The target was bacterial adenosylmethionine decarboxylase.

Target sequence: MHFGEHVTIDGYGGDPDLLDSEVAVRSSLEELCNVLKMHMIITPVVVEASDNGIKDPGGWSGFVMIAESHISIHTFPRRRFVSADVYTCQNGLNPEFISDFFKKKFQLEEVEMNFIKRGEKYPEHNLV

Starting minibinder sequence: SSPLSEKDQAIFEKALAEAAKSMKARGGPMTEDEALAVRQAMAGTPLDEYFDEVWDFLNRHFGN

Predicted starting complex, target first:
């Protein structure tokens, strides 16, 4: 048992039109929260990210805040790439499910995933 | 139950969108004026304690 979990998703070869869609980015956050039964503090905020002339060729950035948790996403349509993070103060995230969710949502050809346990020494009586 | 009223959510979203747009146009980290505007939109709501998270999000995605 541990304080929380973090899943990172890096998706390759996605549909450029879906990755460049504010609606698709916003709905990905709403849908994932709903499926994971996370209670949003806000509805998702989605903003077009600028090309910074270095590494980030532009796309969409979004996040949704859950009490002491969040989901964030950044799409790079021209690179057919998406980067997403799921942080939670709960145990029991299914990293394979989350990977499959983004793969289907953005029609990704390949997904790179990491699963990180947080606070393994956190006292059990402080868990909810 | 929704943690934020519809009115408070709209105020917060507008403040975030305005800060993000300003930071993107300028190409730099959040200024004191931008931070104040965001903090004011969060003040007195359940978001009050989450300013650092919002600040980090805006700077990572729109400030550098």
């Amino acid at each position: 048992m541990h304080f929380g979990e973090h899943v990172t998703i890096d998706g390759y070869g996605g549909d450029p039109d879906l990755l460049d869609s504010e609606v698709a980015v916003r709905s990905s956050l709403e849908e994932l929260c709903n499926v994971l039964k996370m209670h949003m503090i806000i509805t998702p905020v989605v903003v077009e990210a600028s090309d910074n002339g270095i590494k980030d060729p532009g796309g969409w950035s979004g996040f949704v805040m859950i009490a002491e948790s969040h989901i964030s996403i950044h799409t790079f349509p021209r690179r057919r790439f998406v980067s997403a993070d799921v942080y939670t103060c709960q145990n029991g995230l299914n990293p394979e499910f989350i990977s499959d969710f983004f793969k289907k949502k953005f029609q990704l050809e390949e997904v790179e995933m990491n699963f990180i346990k947080r606070g393994e020494k956190y006292p059990e009586h402080n868990l909810v | 139950s929704s943690p934020l009223s519809e009115k408070d959510q709209a105020i917060f979203e507008k403040a975030l969108a305005e800060a993000a747009k300003s930071m993107k146009a300028r190409g730099g980290p959040m200024t004191e004026d931008e931070a104040l505007a965001v903090r004011q939109a969060m003040a007195g709501t359940p978001l009050d304690e989450y300013f650092d998270e919002v600040w980090d999000f805006l700077n990572r995605h729109f400030g550098n």

All structures and binding effects described here were predicted by computation, and none was measured in an experiment.

## Candidate 1: position 17

The swap A17->K, in the binder's first helix, was predicted to boost binding greatly. Alanine had made no lasting contact, whereas lysine lay against the target's strand residues V45 and V47. Lysine carries a long hydrocarbon stem beneath its charge, and this probably reached valines that a methyl group could not. The candidate became the reference, the design on which further swaps were made and judged.

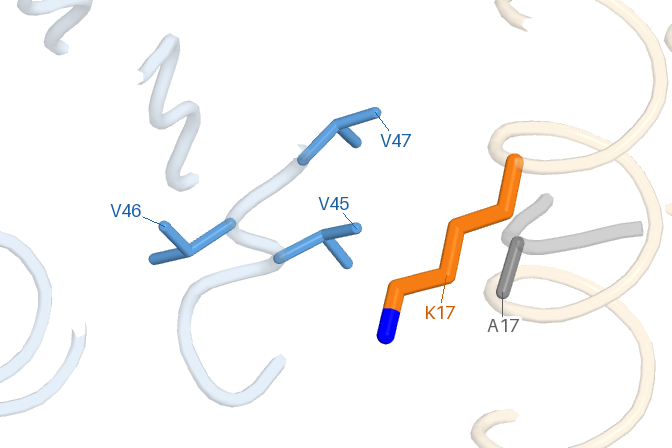
A17->K beside target V45, V46 and V47, with the old side chain gray, the new one orange and target residues blue. Here and below, any dashes link polar atoms that lie close in one sampled model; the text follows the consensus of the predictions, so the two can differ.

## Candidate 2: positions 57 and 62

Made together in the third helix, F57->Y and F62->L ranked lower than the reference. Tyrosine kept the ring's contacts with target G62, F63 and S72 and formed a hydrogen bond to S61. Leucine lost the hold that F62 had on target V47 and S61, and binder F12 left target V45. The lost packing may have outweighed the new bond, although this pair alone could not apportion the effect.

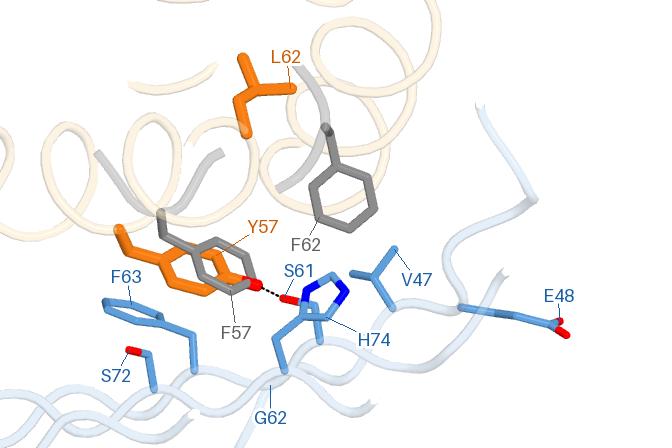
F57->Y and F62->L, with target residues including V47, S61, F63 and S72.

## Candidate 3: position 60

Predicted affinity decreased with R60->H in the third helix. Arginine had formed a salt bridge with target D85, while histidine found no stable partner. Being shorter and mostly uncharged, histidine presumably lacked both the reach and the charge to pair with the aspartate.

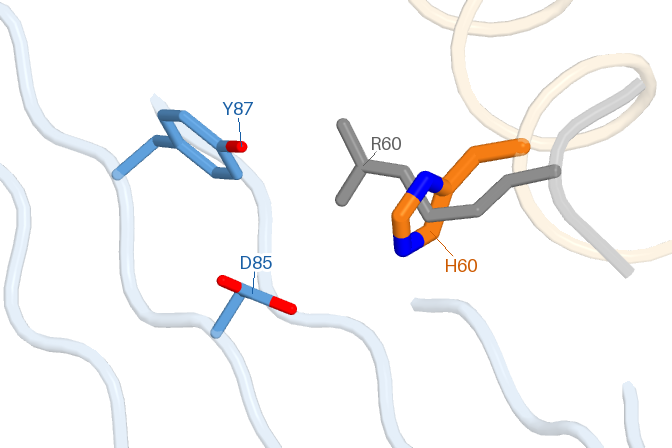
R60->H near target D85 and Y87.

## Candidate 4: position 49

The predicted effect of the loop swap E49->R was negative. Glutamate had no persistent contact, and arginine only grazed target E68, while binder R60 gained a hydrogen bond to target Y87. A positive charge near an acidic residue might have seemed helpful, and these contacts did not explain the decline.

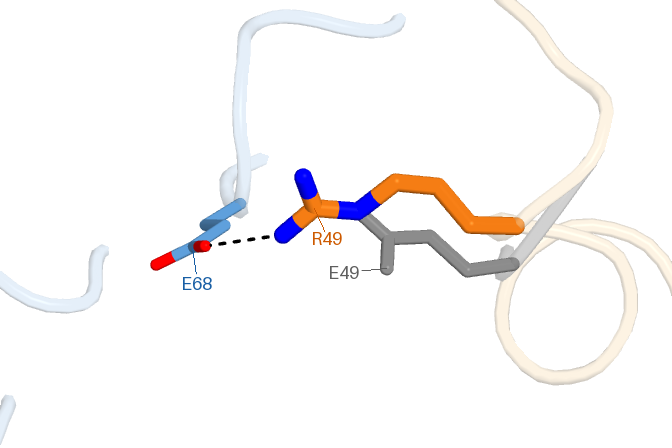
E49->R and target E68.

## Candidate 5: position 16

With L16->A in the first helix, the candidate ranked far lower. Leucine had rested on target V45, and alanine no longer did. Binder L47, Y50 and E53 also parted from target M65, although F12 gained contact with target F63. The leucine therefore seemed both to cover a hydrophobic patch and to help seat the rest of the binder.

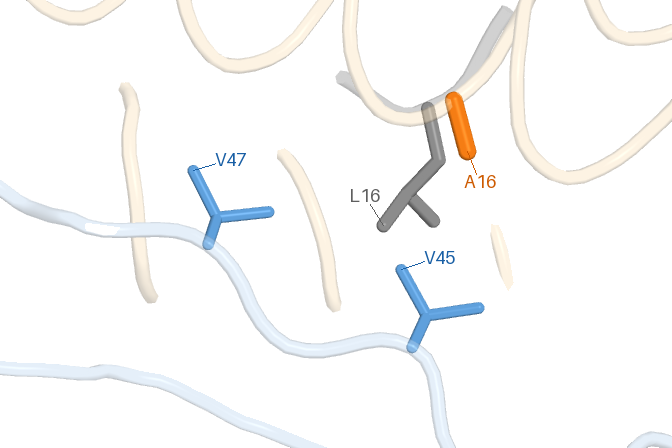
L16->A facing target V45 and V47.

## Candidate 6: positions 13 and 32

Combining E13->A in the first helix with E32->R in the second was predicted to diminish binding sharply. E13 had leaned on target V45, while E32 had no regular partner on the target. The candidate could not be placed reliably, so its new contacts were unknown. Lost packing, the shift toward positive charge, or both could have been responsible.

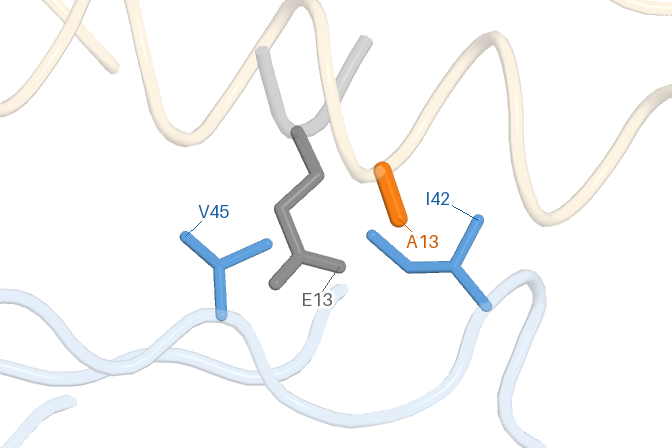
E13->A near target I42 and V45.

## Candidate 7: position 53

E53->L, in the third helix, decreased predicted affinity. Leucine retained glutamate's contacts with target M65 and H70 and added F63. Elsewhere, however, binder S1, Q9 and F12 lost packing along the target's I41 to T43 loop. Extra hydrophobic contact in one place may have come at the expense of the fit in another.

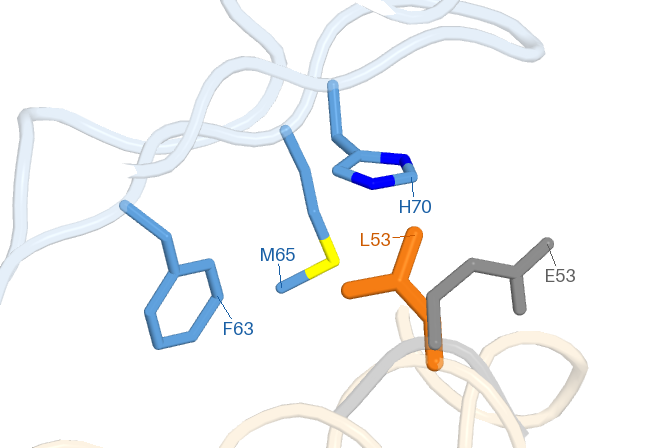
E53->L among target F63, M65 and H70.

## Candidate 8: position 46

The loop swap P46->K ranked lower. Proline had only brushed target I41 and lysine made no lasting contact, but binder S1 and L47 both lost their packing against that isoleucine. Because proline restricts the backbone, its likely contribution was to shape the loop that presented L47.

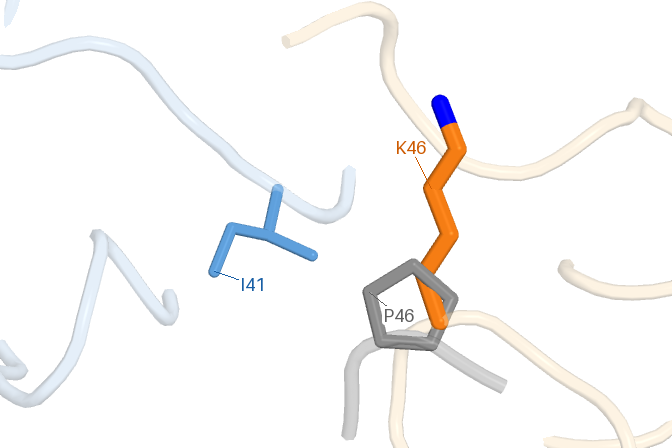
P46->K beside target I41.

## Candidate 9: positions 2 and 49

Pairing S2->K, near the binder's N-terminus, with the loop swap E49->R had a positive predicted effect. Lysine, like serine before it, merely skimmed target I41, and R49 had no settled contact. Binder R60 again gained a hydrogen bond to target Y87, as it had in candidate 4, so the contacts offered little explanation.

Since E49->R alone had ranked lower, the benefit presumably came from S2->K or from the combination, but the lysine was never tried alone. Both swaps were carried into the new reference.

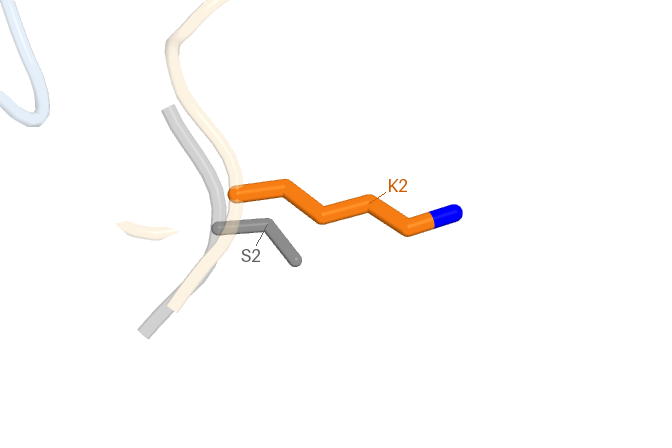
S2->K, with no target residue close enough to be drawn.

## Candidate 10: position 4

Predicted affinity decreased steeply with L4->F in the N-terminal loop. Leucine had nestled against target I42 while its backbone formed a hydrogen bond with the backbone of I41. Phenylalanine kept the packing but lost the bond, and binder Q9 and F12 lost contact with I42. The bulkier ring probably pushed the chains out of alignment, showing how a side chain can affect a bond made entirely by backbone atoms.

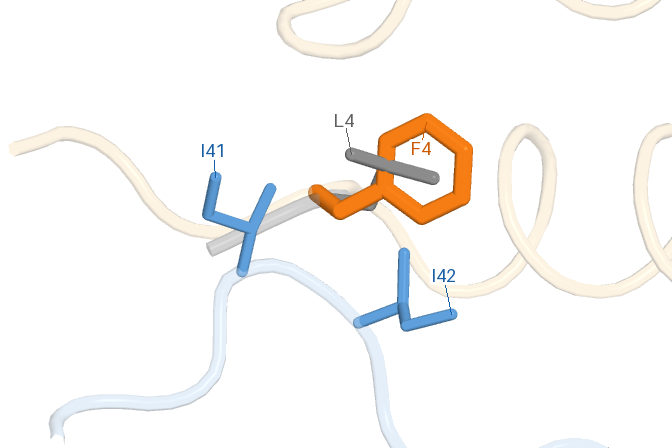
L4->F against target I41 and I42.

## Candidate 11: position 56

The third-helix swap D56->L was predicted to diminish binding. Neither residue engaged the target consistently, so the contacts left the result unexplained. In general, a hydrophobic side chain offers little unless it finds a surface to bury.

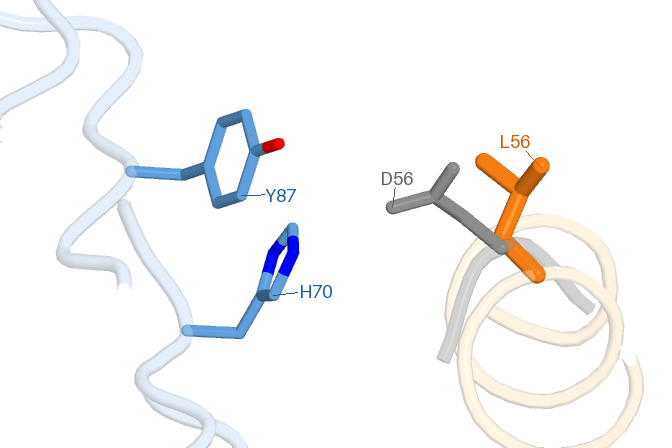
D56->L with target H70 and Y87.

## Candidate 12: position 9

Q9->L, in the first helix, had a strongly negative predicted effect. Glutamine had touched target I42 and T43 and formed hydrogen bonds to both the backbone and the side chain of T43. With leucine, no dependable bound arrangement emerged. Its side chain is of similar size but cannot form hydrogen bonds, which suggested that the amide had served as an anchor.

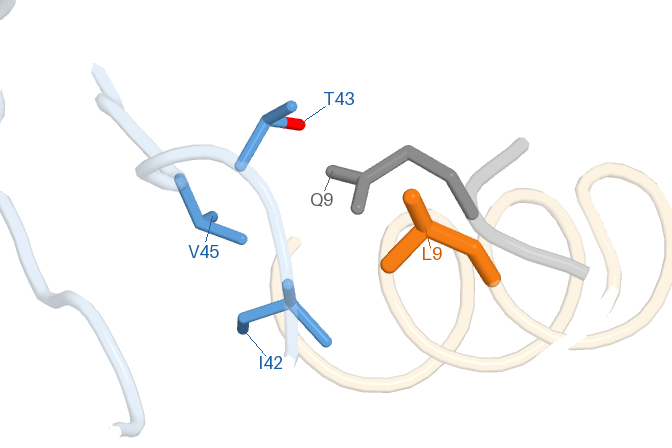
Q9->L near target I42, T43 and V45.

## Candidate 13: position 50

The candidate carrying the loop swap Y50->I ranked much lower. Tyrosine had spanned target I41 and M65, whereas isoleucine reached only M65, and neighbouring binder L47 lost contact with both. New contacts from binder F12 and L16 to target F63 did not make up the difference. The broad ring appeared to hold together a hydrophobic cluster that a compact, branched side chain could not.

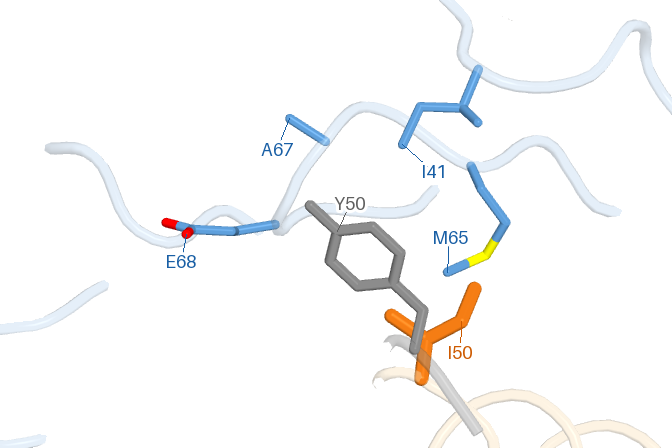
Y50->I with target I41, M65, A67 and E68.

## Candidate 14: positions 9 and 54

A large decrease in predicted affinity followed Q9->T in the first helix together with V54->I in the third. Q9 had bonded to target T43 and V54 had sat against target F63, but the new complex was too uncertain to assign contacts. Threonine, though polar, may have been too short to replace glutamine, consistent with the sensitivity seen in candidate 12. Crowding by isoleucine could not be excluded.

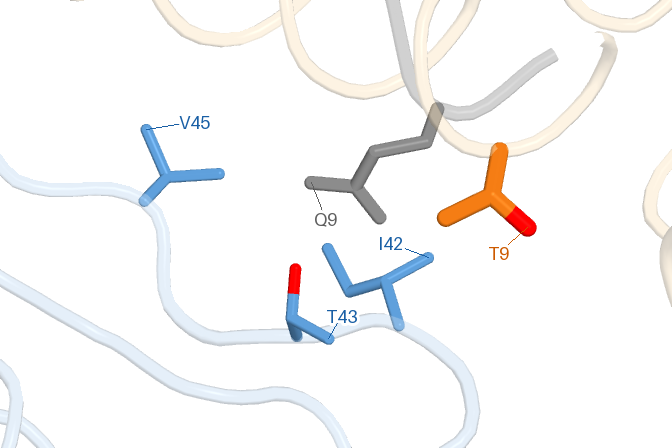
Q9->T near target I42, T43 and V45.

## Candidate 15: position 57

On its own, F57->Y in the third helix increased predicted affinity. The ring stayed against target G62, F63 and S72, and the residue gained a hydrogen bond to S61. Binder R60 also exchanged its hydrogen bond to target Y87 for one to S72.

Tyrosine seemed to suit this mixed surface by adding a polar group while preserving aromatic packing. The result pointed to F62->L as the likely liability in candidate 2, although the reference had changed in between. Y57 was kept in the new reference.

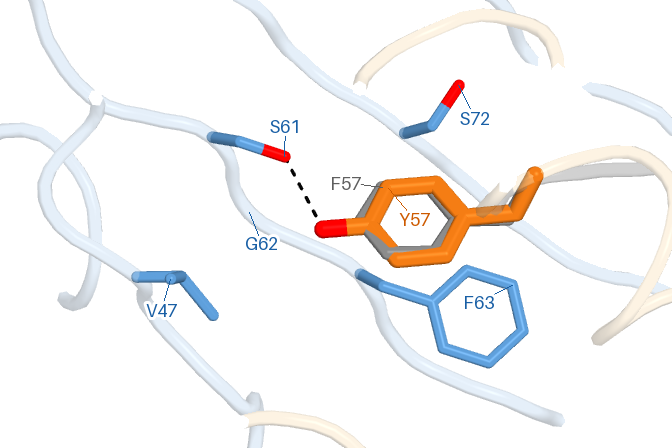
F57->Y among target V47, S61, G62, F63 and S72.

## Candidate 16: position 24

K24->R, in the first helix, left predicted binding essentially unchanged. Arginine preserved lysine's salt bridge with target D56, lay along A49, N52 and D56, and formed a hydrogen bond to the backbone of S50. The cost of ordering and desolvating these groups may have offset the added contacts. The reference retained lysine.

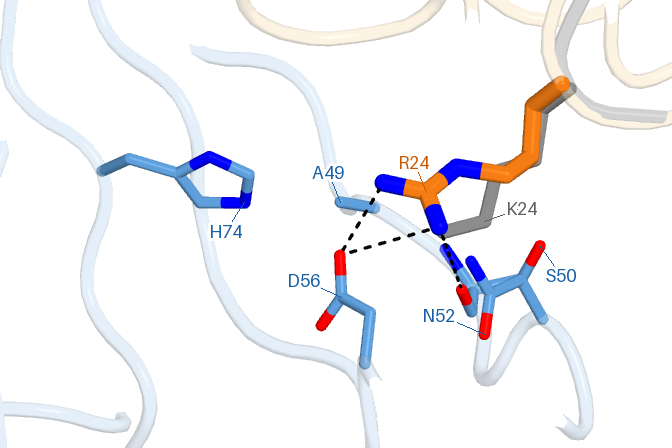
K24->R with target residues including A49, S50, N52 and D56.

## The resulting design

Candidate 15 was the best overall. It carried S2->K, A17->K, E49->R and F57->Y, ranked far higher than the start, and had a confidently predicted interface.

Final sequence: SKPLSEKDQAIFEKALKEAAKSMKARGGPMTEDEALAVRQAMAGTPLDRYFDEVWDYLNRHFGN

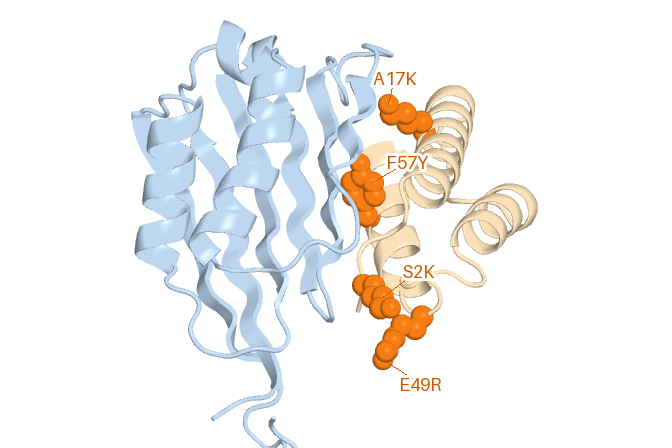
The final complex, with the target pale blue, the binder pale orange and side chains that differ from the start as orange spheres.

Along the target's I41 to T43 loop, the predictions favored a close fit: leucine at binder position 4, a hydrogen-bonding glutamine at 9, and a broad tyrosine at 50 that, with L47, bridged to target M65. Target V45 and V47 were best served by side chains with enough nonpolar length to cover them, notably binder L16 and K17, alongside F12, E13 and F62.

On the neighbouring strands, the predictions favored tyrosine at binder position 57 for target S61 and F63, and arginine at 60 for target D85. Binder K24 and R49 formed salt bridges with target D56 and E68 in the final model, although R49 had been favored only together with K2.

The changes to avoid were shortening L16, enlarging L4, removing the amide of Q9 or the ring of Y50, and, less severely, giving up P46 or R60. Leucine in place of binder E53 or D56 was also disfavored, and additional contacts alone did not ensure higher predicted affinity.